# Side-chain replacements in a nanobody against a DUF3874 protein

The target was the DUF3874 domain-containing protein from Bacteroides sp. CAG:633.

Target sequence: MTPAEEVLGANFQFARPGEQGARVMSAAALYAALKQQNPSALTGYSCLAFSRLLAQLGRRVHTRYGNGYWVKEGRMQEGEGMDK

Starting nanobody, numbered sequentially along the chain: QVQLQESGGGLVQPGGSLRLSCAASGSISSLAGVGWYRQPPGKQREWVATIDSEGDTYYADSVKGRFAISRDNAKNTVYLQMNDLKPEDTAVYYCNALSLDSESWGQGTQVTVSS

The two are predicted to dock like this:
């Protein structure tokens, strides 16, 4: 598990539409939020690489403004879209 | 940012029906989802129903089979059909629009179910 996966899982959970607190965030917005919270964990880790990581872990949703992911704040729980 | 206005609330007897409307200031077809939440007296706001950009619908267990969410893209409006209303459905109902990296809330409409 990479530092990027750890910081992602510590701060966000993947959500379904209709979960309390669920919203849609782009890979760029998630990357920026995590970088602001823990800049050293993403040092040398590009937004492009992070976007690919998200696509492996989560289910992309297509919107008019681009692709995003249904997420909610909080530590990622066992069995949610996190793998390996 | 999309602006939302709810309407259609009111006083209804148990077993009755109401249809709520959520009119959006912009195209709802560009949103990731539109949902309904409610805040019962003295309680936290709770999720009720969502319709996503694919048209799939989702419901809280407490309203499944009684409530139906739908949308009319031409009118930029989302509806919540509420049937078989019960006193525990009494709440302020809010619509919520989810777009990429943002969300918007309406001002709310009161639904009161009382005999």
């Amino acid at each position: 598990m990479t530092p990027a996966e750890e910081v992602l899982g510590a701060n966000f959970q993947f959500a379904r539409p209709g979960e309390q607190g669920a919203r849609v965030m782009s890979a760029a917005a998630l990357y920026a939020a995590l970088k602001q919270q823990n800049p050293s964990a993403l040092t040398g880790y590009s937004c492009l690489a992070f976007s690919r990581l998200l696509a492996q872990l989560g289910r992309r949703v297509h919107t008019r403004y681009g692709n995003g992911y249904w997420v909610k704040e909080g530590r990622m729980q066992e069995g949610e879209g996190m793998d390996k | 940012q999309v602006q939302l206005q709810e309407s259609g609330g009111g006083l209804v007897q148990p077993g009755g029906s109401l249809r709520l409307s959520c009119a959006a200031s912009g195209s709802i077809s560009s949103l990731a989802g539109v949902g309904w939440y409610r805040q019962p007296p003295g309680k936290q706001r709770e999720w009720v129903a969502t319709i996503d950009s694919e048209g799939d619908t989702y419901y809280a267990d407490s309203v499944k089979g009684r409530f139906a969410i739908s949308r009319d893209n031409a009118k930029n409006t989302v509806y919540l059909q509420m049937n078989d209303l019960k006193p525990e459905d009494t709440a302020v109902y809010y619509c919520n629009a989810l777009s990429l990296d943002s969300e918007s809330w309406g001002q709310g409409t009161q639904v009161t179910v009382s005999s």

Every structure, gain, loss and neutral effect described here was computed rather than measured.

## T50R and D101G

T50R with D101G was predicted to be unfavorable for binding the target. In the starting binder, T50 in CDR2 had grazed target P17 and G18. D101 in CDR3 had formed a backbone hydrogen bond with target V24, lain against M25 and S26, and hydrogen-bonded to S26.

The variant could not be placed reliably on the target. Arginine may have crowded the target loop, or glycine may have loosened CDR3, but the two effects were not separated. The starting sequence remained the working design.

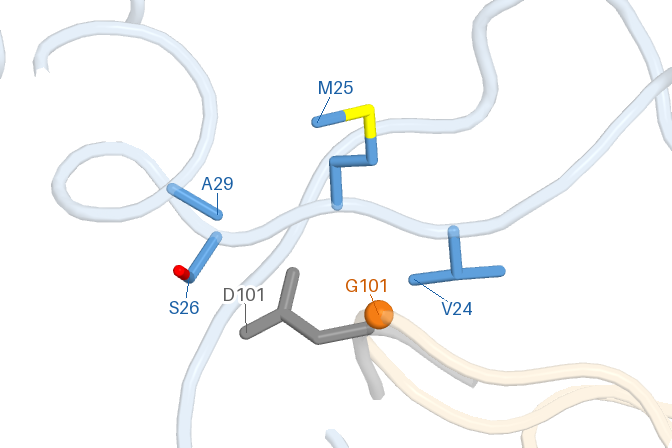
D101G laid onto the earlier pose near target V24, M25, S26 and A29, with the old residue gray, the new one orange and the target blue. Only one of the repeated predictions is pictured each time, with dashes for its possible hydrogen bonds; the text follows the consensus of the predictions, so the two can differ.

## S99G

Judged against the working design, the S99G variant had a firmer predicted hold on the target. This CDR3 position only brushed target V24, both before and after, so the contacts did not explain the gain. Glycine may have allowed a backbone shape that was less accessible to serine. The replacement was kept.

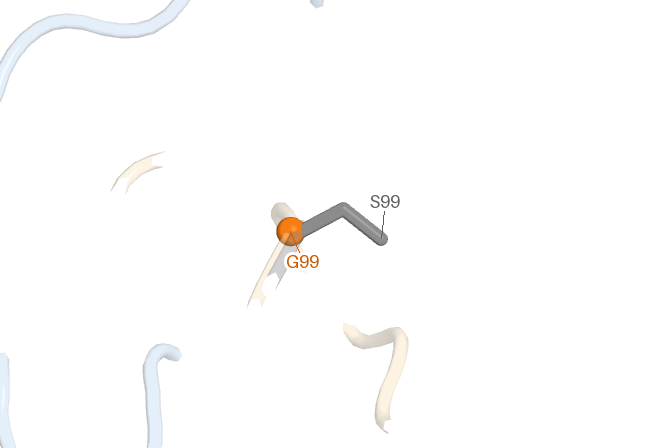
S99G, with no target residue close enough to be drawn.

## L98Y

With L98Y, the modelled complex seemed more tightly bound. The CDR3 leucine had rested against target W70. Tyrosine kept that contact, reached target G18 and R23, and formed a hydrogen bond to the G18 backbone. In the binder's framework, Y37 gained hydrogen bonds to the backbone of target G18 and E19, and W47 met target R16.

A ring tipped with a hydroxyl probably suited a site offering both an aromatic surface and exposed loop backbone. L98Y joined the working design.

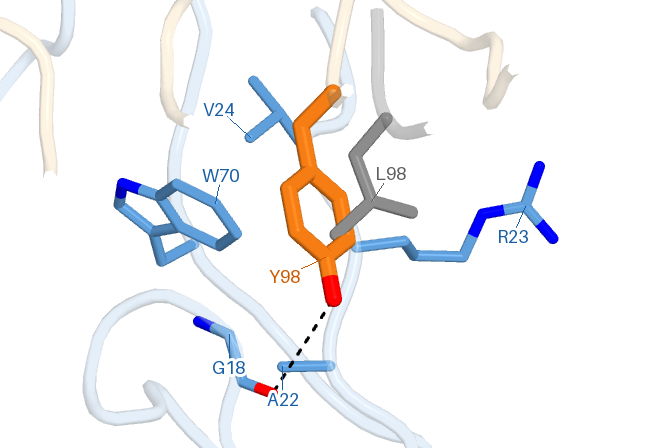
L98Y among target G18, A22, R23, V24 and W70.

## A32E, Y58I and D101G

Together, A32E, Y58I and D101G were a large loss for predicted binding. Binder A32 in CDR1 had contacted target V24, Y58 in CDR2 had lain against target P17, and D101 had hydrogen-bonded to target V24 and S26.

No dependable model of the complex emerged. A charge beside valine, the loss of a ring against proline and a more flexible CDR3 were all plausible causes. None of the replacements was retained.

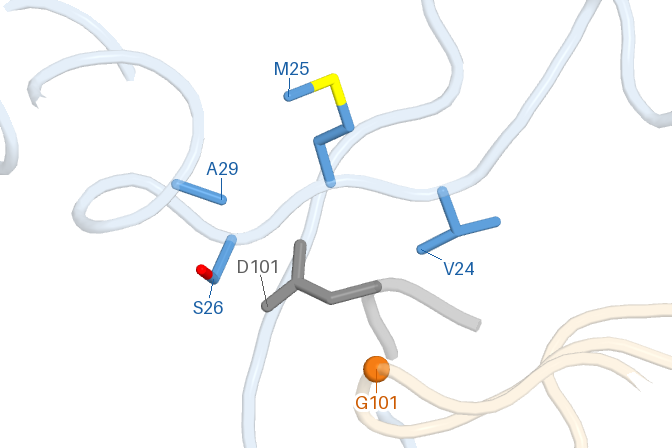
D101G superimposed on the earlier pose, beside target V24, M25, S26 and A29.

## A32V and Y98F

Relative to the working design, A32V with Y98F sharply reduced computed binding. The new binding geometry was uncertain. Valine added a branched side chain where binder A32 had met target V24, while phenylalanine removed the hydroxyl from Y98, which had hydrogen-bonded to target G18. This pairing could not apportion the loss, and both replacements were dropped.

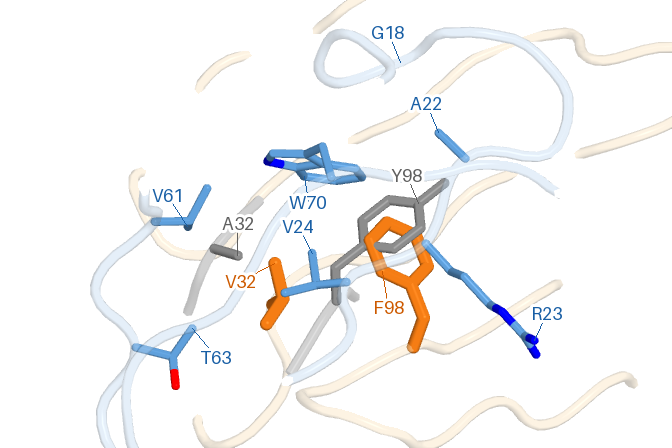
A32V and Y98F with target residues including G18, V24, V61, T63 and W70.

## G33R and Y98S

The predicted effect of G33R and Y98S on binding was strongly unfavorable. Binder G33 in CDR1 had made marginal contact with target W70, the same residue against which binder Y98 lay. The variant had no well-defined placement. Arginine may have lacked room, and serine was probably too short to span target W70 and G18. The working design stayed unchanged.

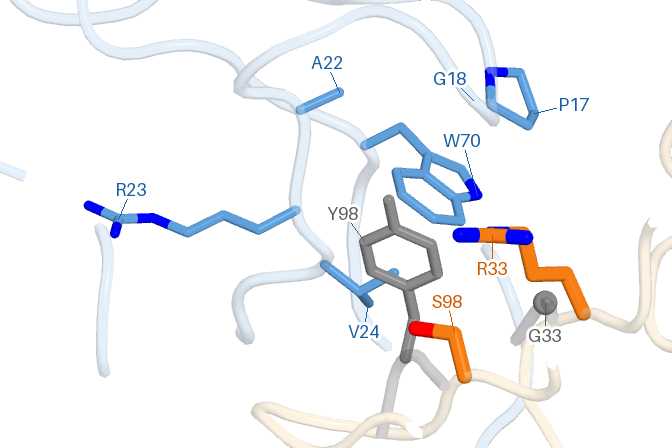
Y98S and G33R near target P17, G18, R23, V24 and W70.

## S30D, A32Y and D101E

The variant carrying S30D, A32Y and D101E was predicted to hold the target more firmly than the working design did. In CDR1, D30 exchanged serine's backbone hydrogen bond with target R64 for a salt bridge and also contacted Y65. Where alanine had reached only target V24, Y32 extended across the strand residues V61, H62 and T63 as well, hydrogen-bonding to T63 and the G66 backbone. In CDR3, E101 preserved the bonds to target V24 and S26 and added contact with M25 and A29.

Elsewhere, binder Y59 gained a backbone hydrogen bond to target R16, while binder W47 lost contact with target Q20, and binder L100 with target Y65 and G66. Charge pairing and broader surface coverage may have outweighed those losses, although no single replacement could be credited. All three were carried forward.

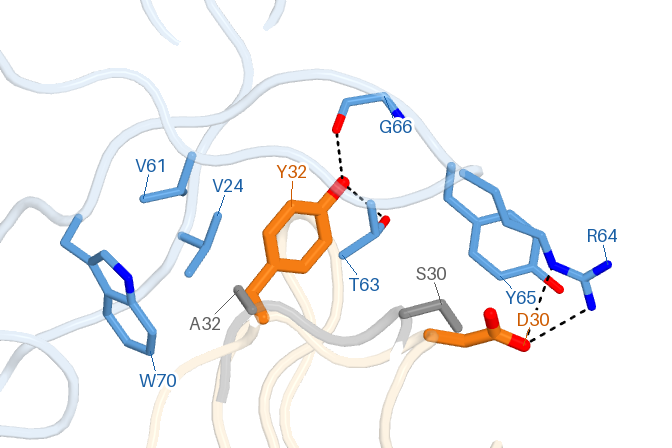
A32Y and S30D with target V24, V61, T63, R64, Y65, G66 and W70.

## L31S and E54W

With L31S and E54W, the complex seemed far more loosely bound in the prediction. Binder L31 in CDR1 had only skimmed target T63, as E54 in CDR2 had target R59. These slight contacts did not account for the loss, and the variant gave no trustworthy geometry. Leucine may have supported the shape of CDR1, or tryptophan may have fitted poorly in place of an acid near arginine. Neither replacement was kept.

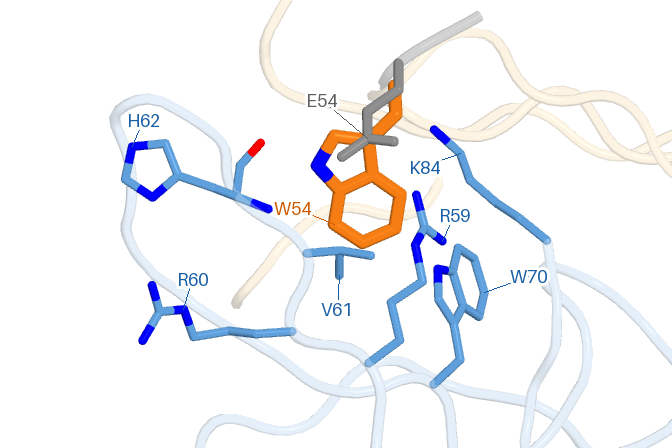
E54W laid onto the earlier pose near target R59, R60, V61, H62, W70 and K84.

## D56N

D56N was approximately neutral for predicted binding. The CDR2 aspartate had formed a salt bridge with target R59, whereas the uncharged asparagine made no consistent contact. The bridge therefore appeared to contribute little, perhaps because pairing charges also costs them favorable interactions with water. The working design retained D56.

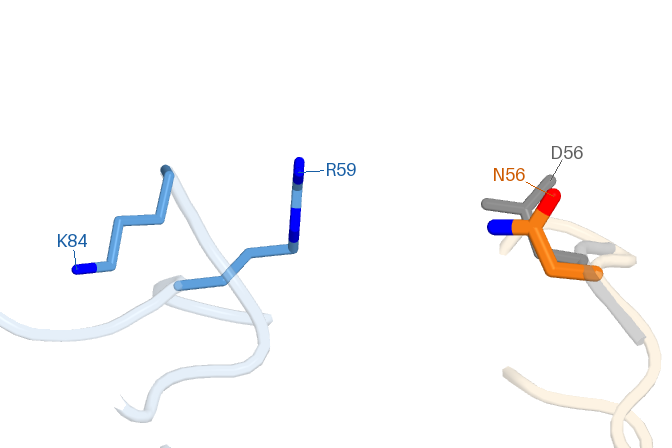
D56N beside target R59 and K84.

## Y58K and Y98W

Combining Y58K with Y98W greatly reduced expected binding. The binder's position could no longer be assigned with confidence. Lysine removed the ring that had met target P17 and may have brought a positive charge near target R16. Tryptophan remained aromatic but was bulkier than binder Y98 and lacked its hydroxyl. Either could have been responsible, and both were discarded.

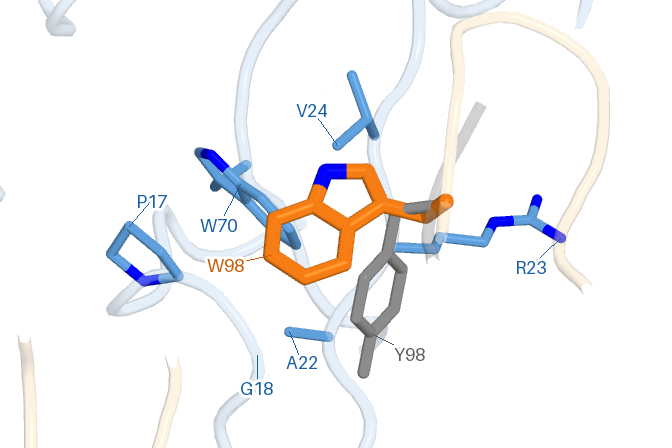
Y98W overlaid on the earlier pose, with target P17, G18, R23, V24 and W70.

## Y32R

Y32R was computed to be highly unfavorable for binding. Binder Y32 had covered target V24 and V61 through T63, with hydrogen bonds to T63 and G66. Arginine yielded no reliable complex. Although it can donate hydrogen bonds, its flexible, charged side chain probably substituted poorly for a flat ring on this partly nonpolar surface. Y32 was retained.

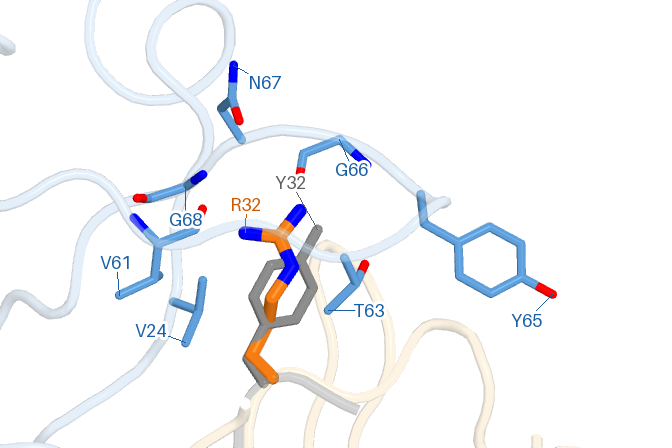
Y32R laid onto the earlier pose among target V24, V61, T63 and Y65 through G68.

## Y98F

Compared with the working design, the Y98F variant had a much looser predicted hold on the target. Its binding orientation was unresolved, but the replacement isolated one chemical feature, the hydroxyl. Phenylalanine still offered a ring to target W70, so the result suggested that the hydrogen bond to the target G18 backbone was important for seating a ring here. Tyrosine stayed in place.

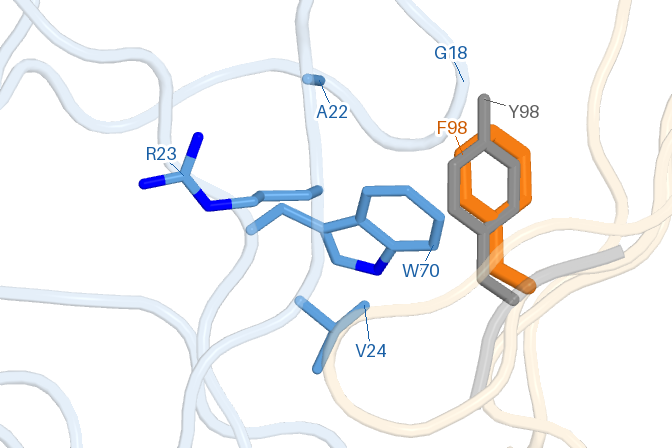
Y98F beside target G18, A22, R23, V24 and W70.

## D30E and Y98N

With D30E and Y98N, the modelled complex seemed more loosely bound. Binder E30 kept the contacts with target R64 and Y65, including the salt bridge, and added a hydrogen bond to Y65. Binder N98 still touched target W70 but lost G18 and R23. Binder Y37 gained a bond to the target Q20 backbone, while Y32 lost contact with target H62 and E101 lost its bond to the target S26 backbone.

The shorter reach at position 98 was a likely, though unisolated, cause. The decline was milder than with Y98F, so the missing hydroxyl alone did not seem to set the size of the penalty. The pair was not adopted.

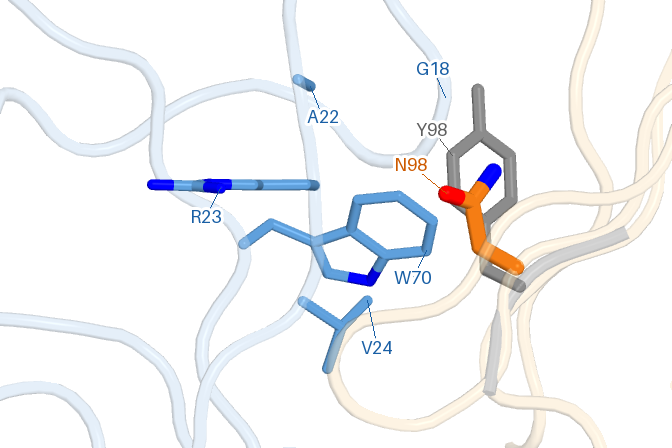
Y98N with target G18, A22, R23, V24 and W70.

## E101S

E101S was essentially binding-neutral in the prediction. Serine kept the backbone-to-backbone hydrogen bond with target V24 but gave up glutamate's contacts with M25, S26 and A29. The main chain thus appeared to matter more than the side chain here. Glycine's flexibility might have disturbed that pairing in the earlier variants, although it was never tested alone. E101 remained.

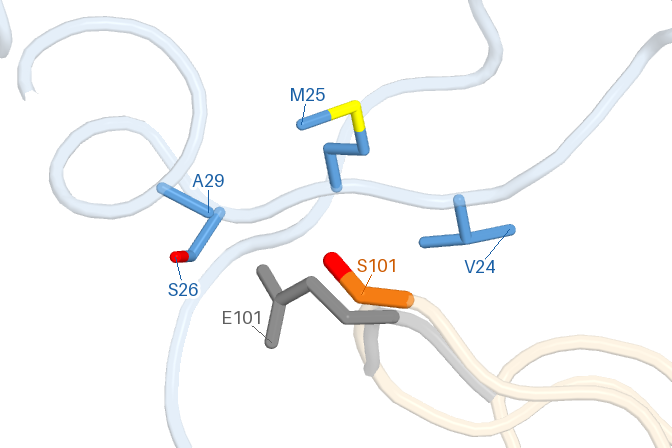
E101S near target V24, M25, S26 and A29.

## Y58W and E103Q

Relative to the working design, Y58W with E103Q improved predicted binding. Binder Y58 had lain against target P17 alone, whereas W58 also reached R16, R59, D83 and K84. In CDR3, E103 had lightly touched target A22 and R23, and Q103 grazed only A22. Binder E54 gained contact with target V61 and a hydrogen bond to the H62 backbone, while binder E101 lost target A29 and its bond to the S26 backbone.

The larger ring plausibly suited proline and the long arginine and lysine side chains, but a contribution from E103Q could not be excluded. Both entered the working design.

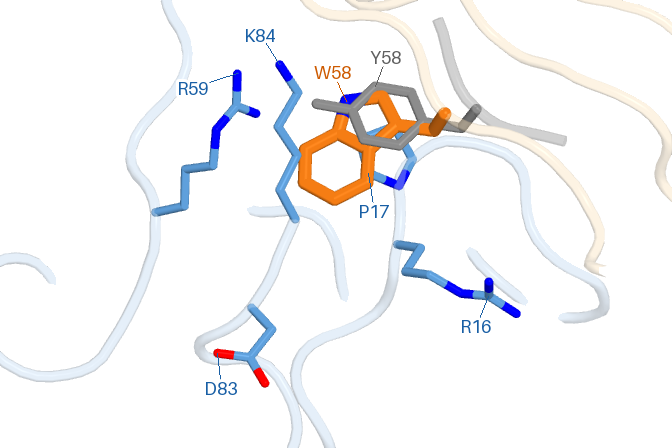
Y58W among target R16, P17, R59, D83 and K84.

## D56E

D56E had no appreciable effect on computed binding. Binder D56 by now formed salt bridges with both target R59 and K84. The longer glutamate kept only the K84 bridge, and binder E54 and W58 lost contact with target V61 and R59, respectively. As with D56N, the position seemed tolerant, and aspartate was kept.

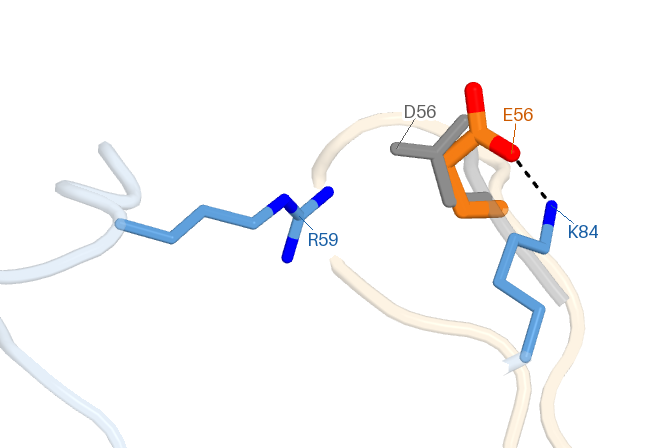
D56E beside target R59 and K84.

## Y32D, D56N and Y98H

Against the working design, the predicted hold of the variant with Y32D, D56N and Y98H was far looser. Binder D32 contacted target V61 and H62 and hydrogen-bonded to the H62 backbone, but lost V24, T63 and G66. Binder N56 gave up its salt bridges, and H98 kept target W70 without reaching G18. Binder D30 also lost target R64 and Y65, although binder L100 regained contact with the latter.

Because D56N alone had been neutral in an earlier design, losing the tyrosines was the likelier explanation. The variant was set aside.

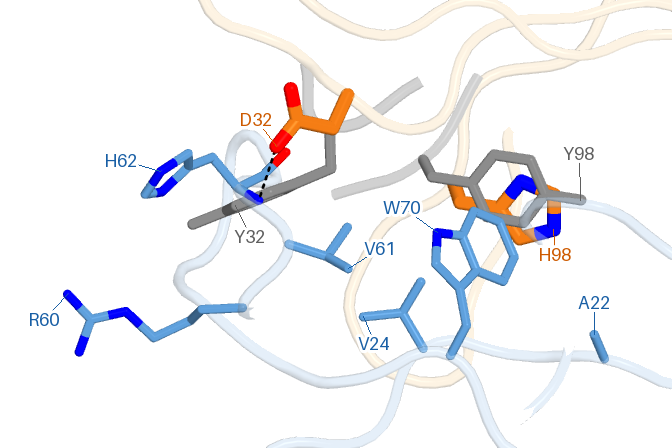
Y32D and Y98H, with the old binder laid onto the new pose, near target A22, V24, R60, V61, H62 and W70.

## The design with S30D, A32Y, Y58W, L98Y, S99G, D101E and E103Q

The best design overall combined these replacements. Its predicted binding was far better than that of the starting nanobody, and its interface was modelled with confidence.

Final sequence: QVQLQESGGGLVQPGGSLRLSCAASGSISDLYGVGWYRQPPGKQREWVATIDSEGDTWYADSVKGRFAISRDNAKNTVYLQMNDLKPEDTAVYYCNAYGLESQSWGQGTQVTVSS

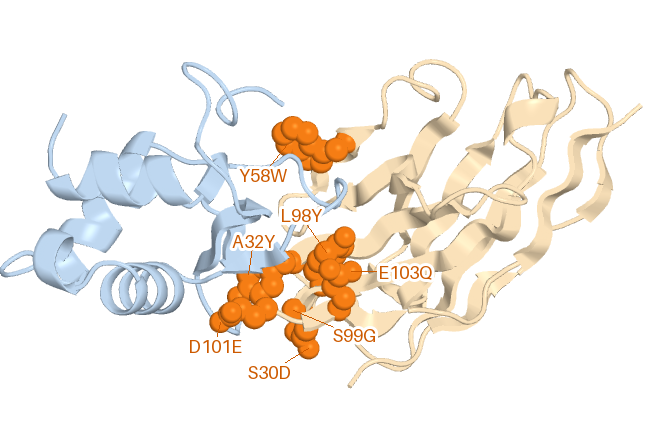
The whole final complex, with the target pale blue, the binder pale orange and the side chains that differ from the start as orange spheres.

The predictions favored aromatic side chains at three binder positions. Tyrosine at 98 linked target W70 to the G18 backbone, and tyrosine at 32 covered target V24 and V61 through T63 while hydrogen-bonding to T63 and G66. Single replacements supported both. Tryptophan at 58, favored as part of a pair, lay among target R16, P17, R59, D83 and K84.

Around these anchors, the predictions favored glycine at binder position 99 and, with less direct evidence, an acid at 30 facing target R64. Binder Y37, W47, T50 and Y59 hydrogen-bonded to the target loop from R16 to E19, while CDR2 met the target H62 backbone and set acids against R59 and K84. Position 56 nevertheless tolerated asparagine or glutamate, and position 101 accepted serine with its backbone bond to target V24 intact.

The clearest replacements to avoid were phenylalanine at 98 and arginine at 32. Every other variant that removed either tyrosine also lost predicted binding. So did combinations containing L31S, A32E, A32V, G33R, T50R, E54W, D101G or a nonaromatic residue at 58, although their individual costs remained unknown.